# Shaping a minibinder against a TIGR04076 family protein

The surface that this binder covers on its target, a TIGR04076 family protein from Bacillota, is made mostly of short helices and loops. Leucine, valine and tyrosine side chains lie among exposed backbone groups, asparagines and lysines. The 89-residue minibinder meets them mainly with its second and third helices and the loop between them.

Target sequence: MDIKPQTVIKMTVIRKNGYCPIFQEGDQITIRKHCLDTDVNELNKYCYATLADIYPKCNDLRKQPIRTKDYFACRDNGIIEIELERLEDELYDFERKS

Starting binder: GMSKKEKKEEKRRRKENKKRMRKLIRTMKRNVRRLKKEGSSKEIKRKIHILNVLIVLTQKALKNDGMDAQDQEQALDKHINRAKQLMAQ

Backbone model:
């Protein structure tokens, strides 16, 4: 039985310093392993340029201790500032699903 | 760790998964082009945006050397299902 930890990262929009039609201050999403934990219809709420830029930061954060934080300012002159925090892992039994 | 035989099979699976990711990206890009020809309604623009998000996520997974084969397959299955759900709407 291979039970594998599933890394959990919380993305929070911590500051909005100007106009952005997509994000609001306080917006949060959970990233479980390599996927956004959201319904397909909710993906319209994300700037895909910002997602592309934070993806490698998430990869690095998965290698860091739980509660490590990282920060990102969006390409559009830092109008959107994001905090990424590694949360406690969730256990996931890949073999029992089948 | 893994035996030499298991490492070779893991490498083979990862190569196959990258091929599947490239195919999925091509399919989603083709769907974006088809949607653009259908019009520019709010619903069409919404679908194009979501496909672009999925394309970006799949491209990033393709280039992510930190994913083992199981992680790649999990991400692939999720992205494929999301793309199918979107196009069925």
């Amino acid at each position: 039985m291979d039970i594998k930890p599933q890394t959990v990262i919380k993305m929070t929009v911590i500051r909005k310093n100007g106009y952005c039609p997509i994000f609001q201050e306080g917006d949060q999403i959970t990233i479980r392993k390599h996927c956004l934990d959201t319904d397909v219809n909710e993906l319209n709420k994300y700037c895909y340029a910002t997602l592309a830029d934070i993806y490698p930061k998430c990869n690095d954060l998965r290698k860091q201790p739980i509660r490590t934080k990282d920060y990102f300012a969006c390409r559009d002159n830092g109008i959107i500032e994001i905090e990424l925090e590694r949360l406690e892992d969730e256990l996931y039994d890949f073999e029992r699903k089948s | 760790g893994m035996s030499k035989k298991e490492k070779k099979e893991e490498k083979r699976r990862r190569k196959e998964n990258k091929k599947r990711m490239r195919k999925l990206i091509r399919t989603m890009k083709r769907n974006v082009r088809r949607l653009k020809k259908e019009g520019s309604s709010k619903e069409i623009k919404r679908k194009i945006h979501i496909l672009n998000v999925l394309i970006v996520l799949t491209q990033k997974a393709l280039k992510n050397d930190g994913m083992d084969a199981q992680d790649q397959e999990q991400a692939l299955d999720k992205h494929i299902n999301r793309a199918k759900q979107l196009m069925a709407q």

All structures and outcomes here are model predictions, with no experimental test behind them. Each step mutates the best design so far, called the reference, and is compared with it.

## N64L

What happens when Asn64, in the binder's loop, becomes leucine?

The mutation is predicted to impair binding. Asn64 hydrogen-bonds to the target's Tyr55 and Asn59 and rests against that tyrosine. Leucine's side chain cannot make such bonds, which may be why the variant has no reliable placement on the target. Asn64 stays.

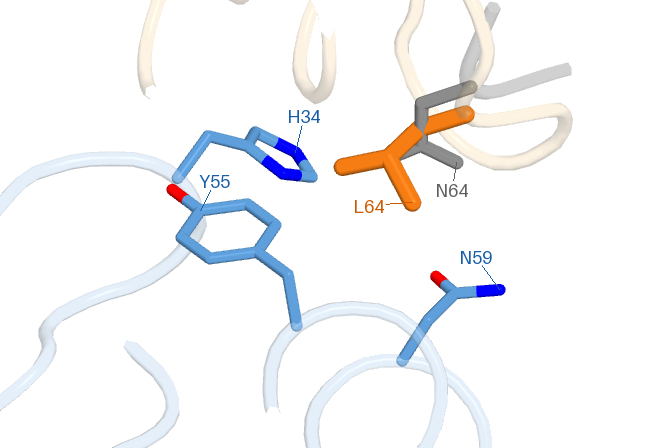
N64L beside target His34, Tyr55 and Asn59, with the old side chain in gray, the new one in orange and target residues in blue. The close-ups each come from a single predicted structure, whose polar contacts are dashed; some don't hold up in repeat predictions, and the text doesn't count them.

## R46S

How does the binder fare with serine in place of Arg46, on helix 2?

R46S brings a large predicted loss. The arginine lies against the target's Asn44, whereas the serine variant cannot be positioned with confidence. Serine gives up both reach and positive charge, and either could matter. The reference is unchanged.

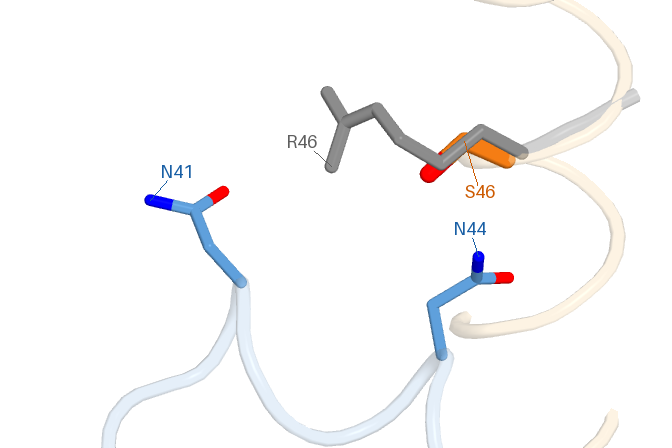
R46S laid onto the earlier design's pose, near target Asn41 and Asn44.

## K60L

What does leucine do at the binder's Lys60, farther along helix 2?

Predicted binding is about the same. Lysine touches the target's Ala52 and Tyr55 and donates a hydrogen bond to the Ala52 backbone. Leucine keeps the packing without the bond, while binder Val56 loses contact with Ala52. This suggests that lysine's hydrocarbon stem does much of its work. The mutation is not kept.

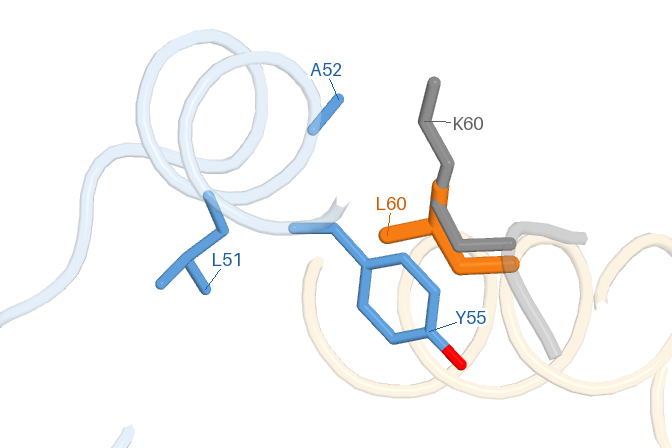
K60L with target Leu51, Ala52 and Tyr55.

## R46K

Does it matter whether binder position 46 holds arginine or lysine?

R46K is computed to be roughly neutral. Lysine leans on the target's Asn44 as arginine does. Taken with the serine result, this points to a need for a long or positively charged side chain, rather than for arginine in particular. The reference retains Arg46.

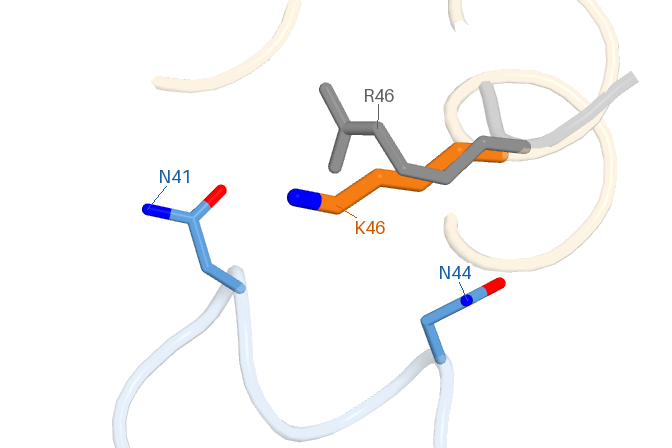
R46K with target Asn41 and Asn44.

## I50M

What follows from exchanging Ile50, on binder helix 2, for methionine?

I50M is expected to reduce affinity sharply. Isoleucine sits against the target's Leu43 and Asn44, but with methionine no dependable bound arrangement emerges. Both residues are hydrophobic, so the difficulty may be fitting a longer side chain so close to the target. Ile50 remains.

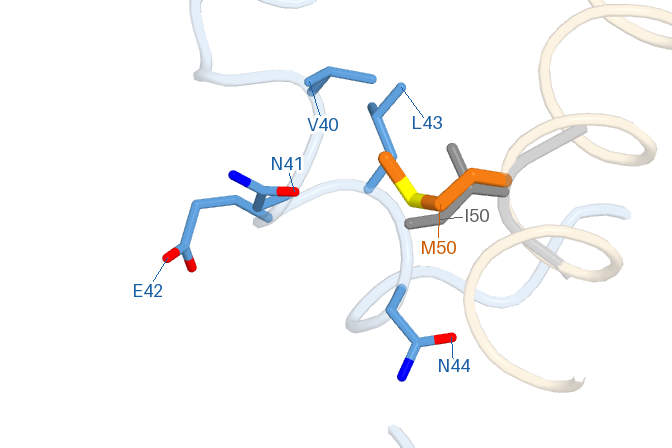
I50M laid onto the earlier design's pose, beside the target stretch from Val40 to Asn44.

## R82Y

What is the effect of tyrosine in place of Arg82, on binder helix 3?

R82Y is predicted to improve binding. Arginine hydrogen-bonds to the target backbone at Leu36 and Thr38 and touches Val40. Tyrosine preserves these interactions and adds packing against Thr38 and Leu43, although binder Lys60 loses its bond to the target's Ala52 backbone. The ring plausibly covers this partly nonpolar patch better than a flexible, charged chain. The variant becomes the reference.

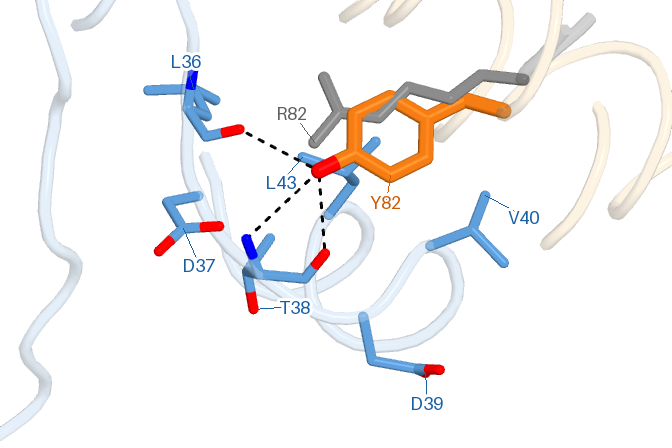
R82Y among target Leu36, Thr38, Val40 and Leu43.

## E73K

How does the design respond to reversing the charge of Glu73, on binder helix 3?

E73K leaves predicted affinity essentially unchanged. Glutamate has no lasting contact with the target, and lysine only grazes the target's Lys97. The position seems too peripheral for its charge to count for much, and Glu73 stays.

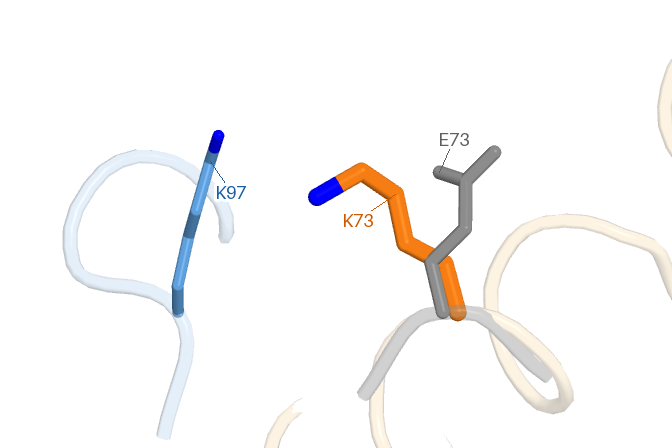
E73K near target Lys97.

## M67I

What if Met67, in the binder's loop, is replaced by isoleucine?

The mutation is computed to be unfavorable. Methionine rests on the target's His34, while the isoleucine variant's position on the target is uncertain. A shorter side chain that branches next to the backbone may reach the histidine less easily or alter the loop's shape. Met67 is retained.

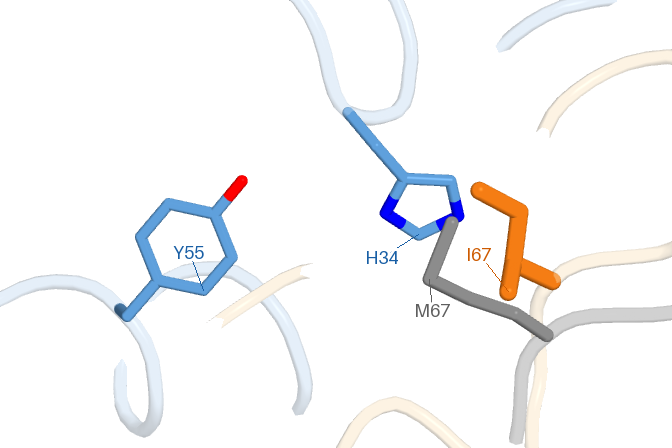
M67I with target His34 and Tyr55.

## A61M

What comes of enlarging Ala61, on binder helix 2, to methionine?

The variant is predicted to bind about as well as the reference. Alanine only brushes the target's Tyr55, and methionine does no more despite its length. Elsewhere, binder Gln70 loses contact with the target's Phe94. The extra atoms apparently find little to cover, and the mutation is not carried forward.

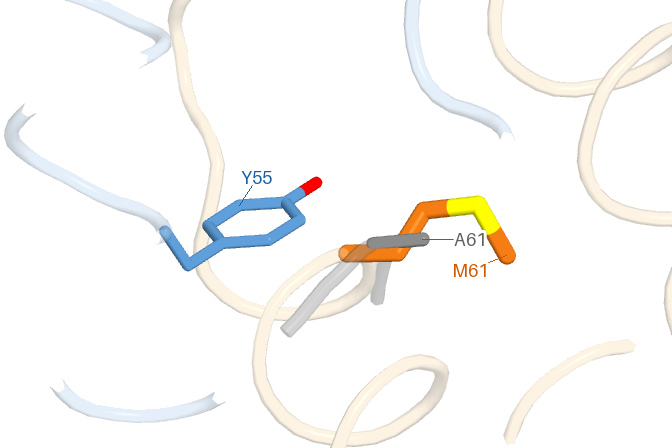
A61M beside target Tyr55.

## V53I

How does isoleucine compare with valine at position 53 of binder helix 2?

V53I is expected to enhance affinity. In the current reference, valine's steady partner is the target's Tyr48. Isoleucine keeps it and also reaches Leu43, Tyr46 and Leu51. The added carbon probably fills space among these aliphatic and aromatic residues while preserving valine's branched shape. Ile53 joins Tyr82 in the reference.

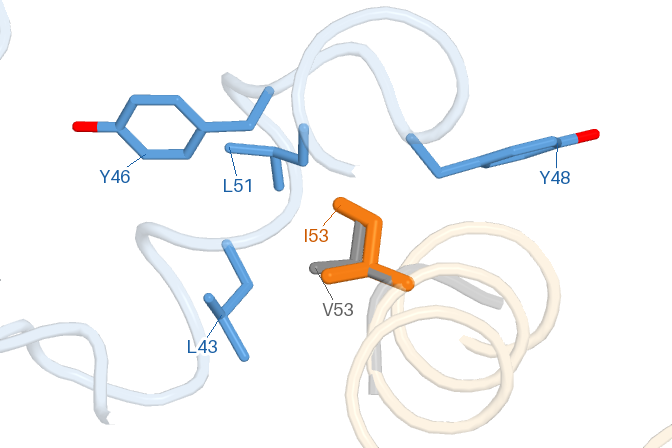
V53I among target Leu43, Tyr46, Tyr48 and Leu51.

## R14Q and A75V

What happens when the binder's Arg14 becomes glutamine and its Ala75 becomes valine in the same step?

Together they give a predicted gain. Position 14, on helix 1, makes no consistent target contact with either side chain. On helix 3, Ala75 scarcely reaches the target's Cys35, whereas valine settles against both His34 and Cys35. That packing is a plausible explanation, but neither mutation is tried alone, so their contributions cannot be separated. Both enter the reference.

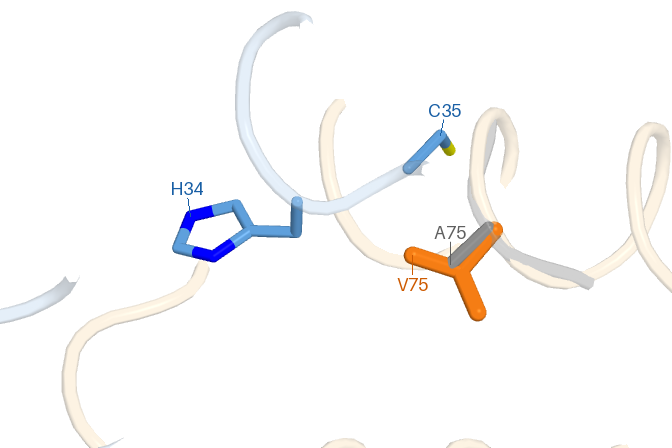
A75V with target His34 and Cys35.

## V75F

What does phenylalanine do in place of the binder's new Val75?

The V75F variant is predicted to bind far worse. Phenylalanine touches the target's His34 and Cys35, as valine does. Binder Leu54 gains contact with target Leu43 and binder His79 with target Cys35, while binder Gln85 parts from target Val40. These contacts alone do not explain so large a loss, though the bulky ring may force the helices to sit differently. Val75 stays.

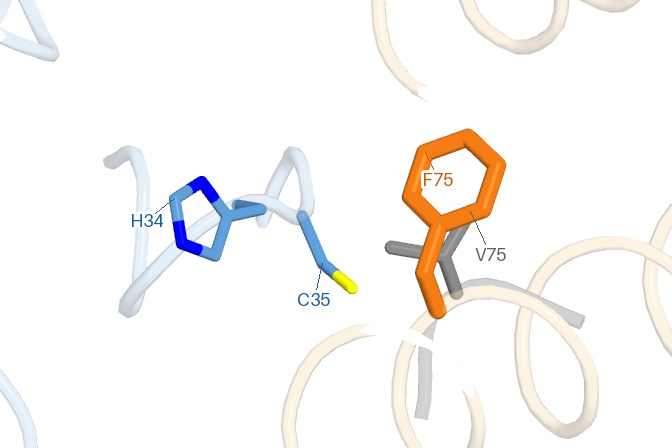
V75F with target His34 and Cys35.

## K60Q

How does glutamine fare in place of the binder's Lys60?

K60Q is expected to reduce affinity. Lysine lies across the target's Ala52 and Tyr55, but glutamine keeps only the tyrosine contact, even as binder Leu54 comes against target Leu43. Leucine at position 60 holds on to Ala52 and is about neutral in the earlier step, so nonpolar contact with that alanine may be what counts. The reference keeps Lys60.

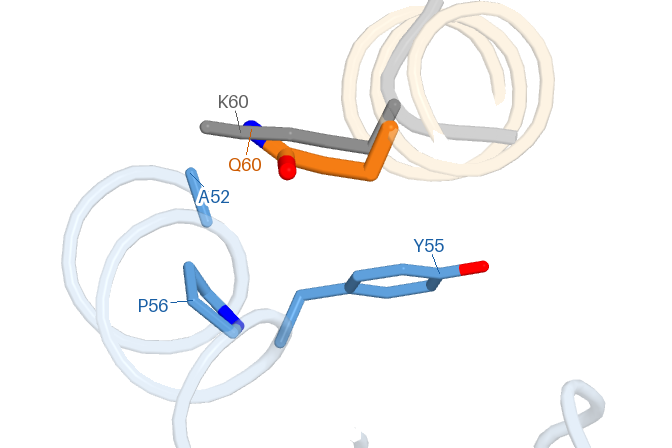
K60Q with target Ala52, Tyr55 and Pro56.

## N64L in the updated reference

What does N64L do now that the binder carries R14Q, V53I, A75V and R82Y?

It again produces a predicted loss. This time the complex can be modelled, with leucine lying against the target's Tyr55 and Asn59 and binder Leu57 also reaching Tyr55. The asparagine's hydrogen bond to Tyr55 is gone, however. The same outcome in both backgrounds suggests that nonpolar contact does not make up for polar bonding here. Asn64 remains.

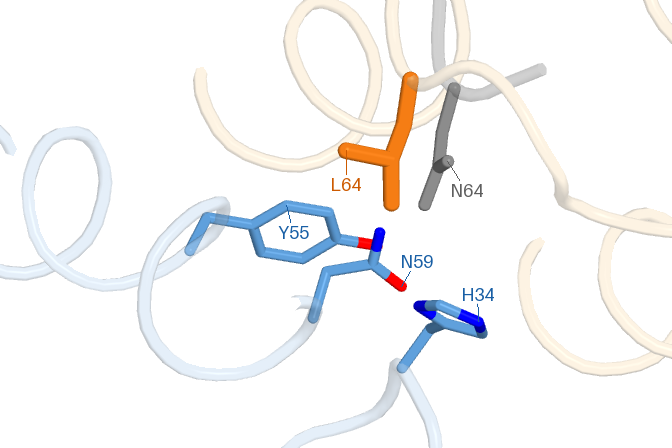
N64L with target His34, Tyr55 and Asn59.

## I50S

What results from changing the binder's Ile50 to serine?

I50S is computed to be favorable. Isoleucine touches the target's Leu43 and Asn44; serine still touches Leu43 and now hydrogen-bonds to the Asn44 backbone. Binder His49 also gains a bond to that backbone, binder Leu54 meets target Leu43, and binder Gln70 bonds to target Lys4. A bond between binder Arg46 and target Asn41 is lost.

A small hydroxyl-bearing side chain may let helix 2 settle closer to the target's backbone, which would also fit the large predicted loss with methionine. Ser50 is carried into the reference.

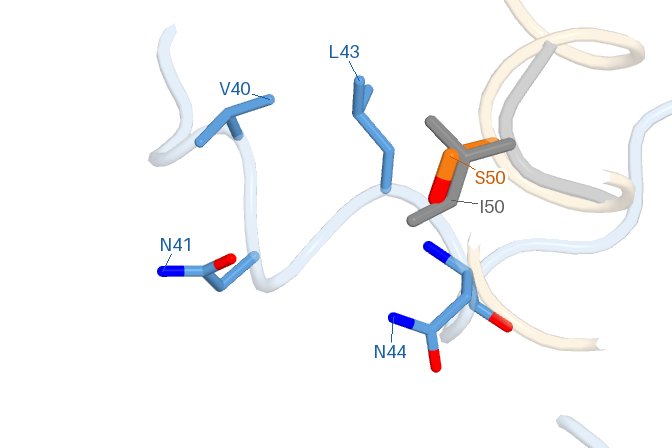
I50S with target Val40, Asn41, Leu43 and Asn44.

## Y82F

What happens when the binder's Tyr82 becomes phenylalanine, the same ring without a hydroxyl?

Predicted binding hardly changes. The hydrogen bonds to the target backbone at Leu36 and Thr38 disappear, as does the bond from binder His49 to target Asn44. The ring still covers the target's Val40 and Leu43 and now rests on Thr38 and Asp39 too. The earlier advantage over arginine therefore probably owes more to the ring than to the hydroxyl. Tyr82 stays.

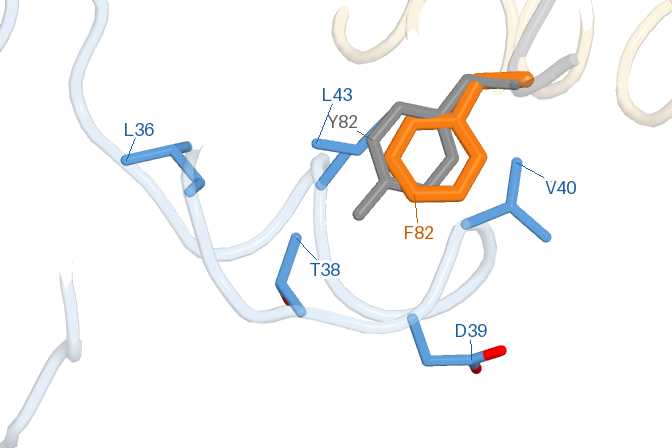
Y82F among target Leu36, Thr38, Asp39, Val40 and Leu43.

## L54E

How does the design respond to glutamate in place of Leu54, on binder helix 2?

L54E is predicted to impair binding severely. Leucine sits against the target's Leu43, and the glutamate variant finds no convincing bound position. A likely reason is the cost of drawing a charged group out of water and placing it beside a hydrophobic side chain. Leu54 is retained.

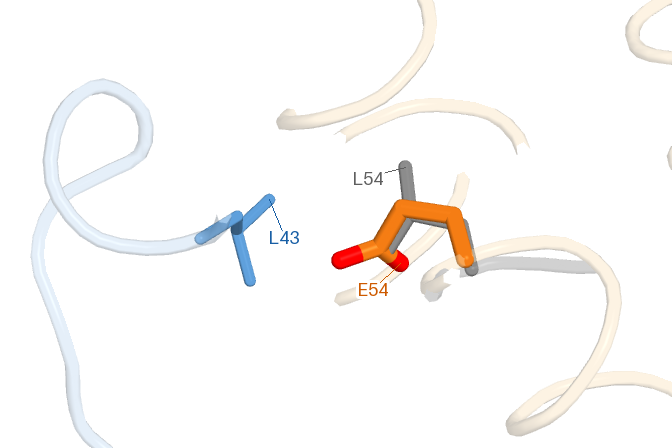
L54E laid onto the earlier design's pose, beside target Leu43.

## The final design: R14Q, I50S, V53I, A75V and R82Y

The best design overall is the reference reached at the I50S step. It is predicted to bind far better than the starting binder, and its interface is modelled with confidence.

Final binder: GMSKKEKKEEKRRQKENKKRMRKLIRTMKRNVRRLKKEGSSKEIKRKIHSLNILIVLTQKALKNDGMDAQDQEQVLDKHINYAKQLMAQ

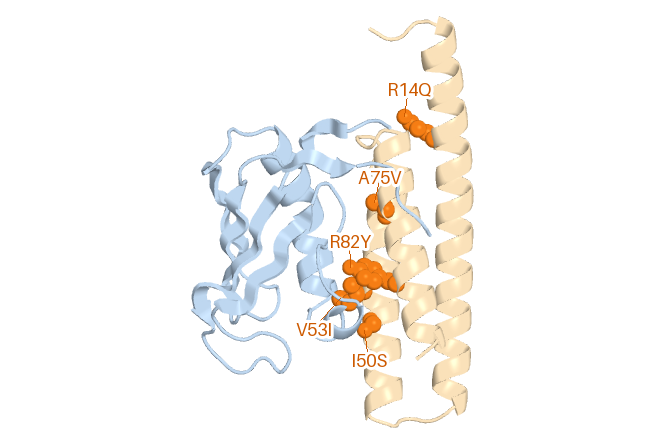
The final complex, with the target in pale blue, the binder in pale orange and the side chains that differ from the start as orange spheres.

## What does this target want from a binder?

The predictions favor close nonpolar packing around the target's Leu43. On the binder, that means isoleucine at 53, reaching on to target Tyr46, Tyr48 and Leu51, together with leucine at 54 and an aromatic ring at 82 that also covers target Val40. Near the target's His34 and Cys35, they favor methionine at binder position 67 and a modest side chain at 75, although valine's predicted gain is seen only together with R14Q.

Around this core, the models prefer serine at binder position 50, bonding to the target's Asn44 backbone, and asparagine at 64, bonding to target Tyr55 and Asn59. Binder position 46 suits a long, basic residue, and 60 suits one with enough hydrocarbon to span target Ala52 and Tyr55.

The predictions argue most strongly against serine at binder position 46, methionine at 50, glutamate at 54 and phenylalanine at 75, and also against glutamine at 60, leucine at 64 and isoleucine at 67. Added hydrophobic bulk appears to help only where the target has both room for it and a matching surface.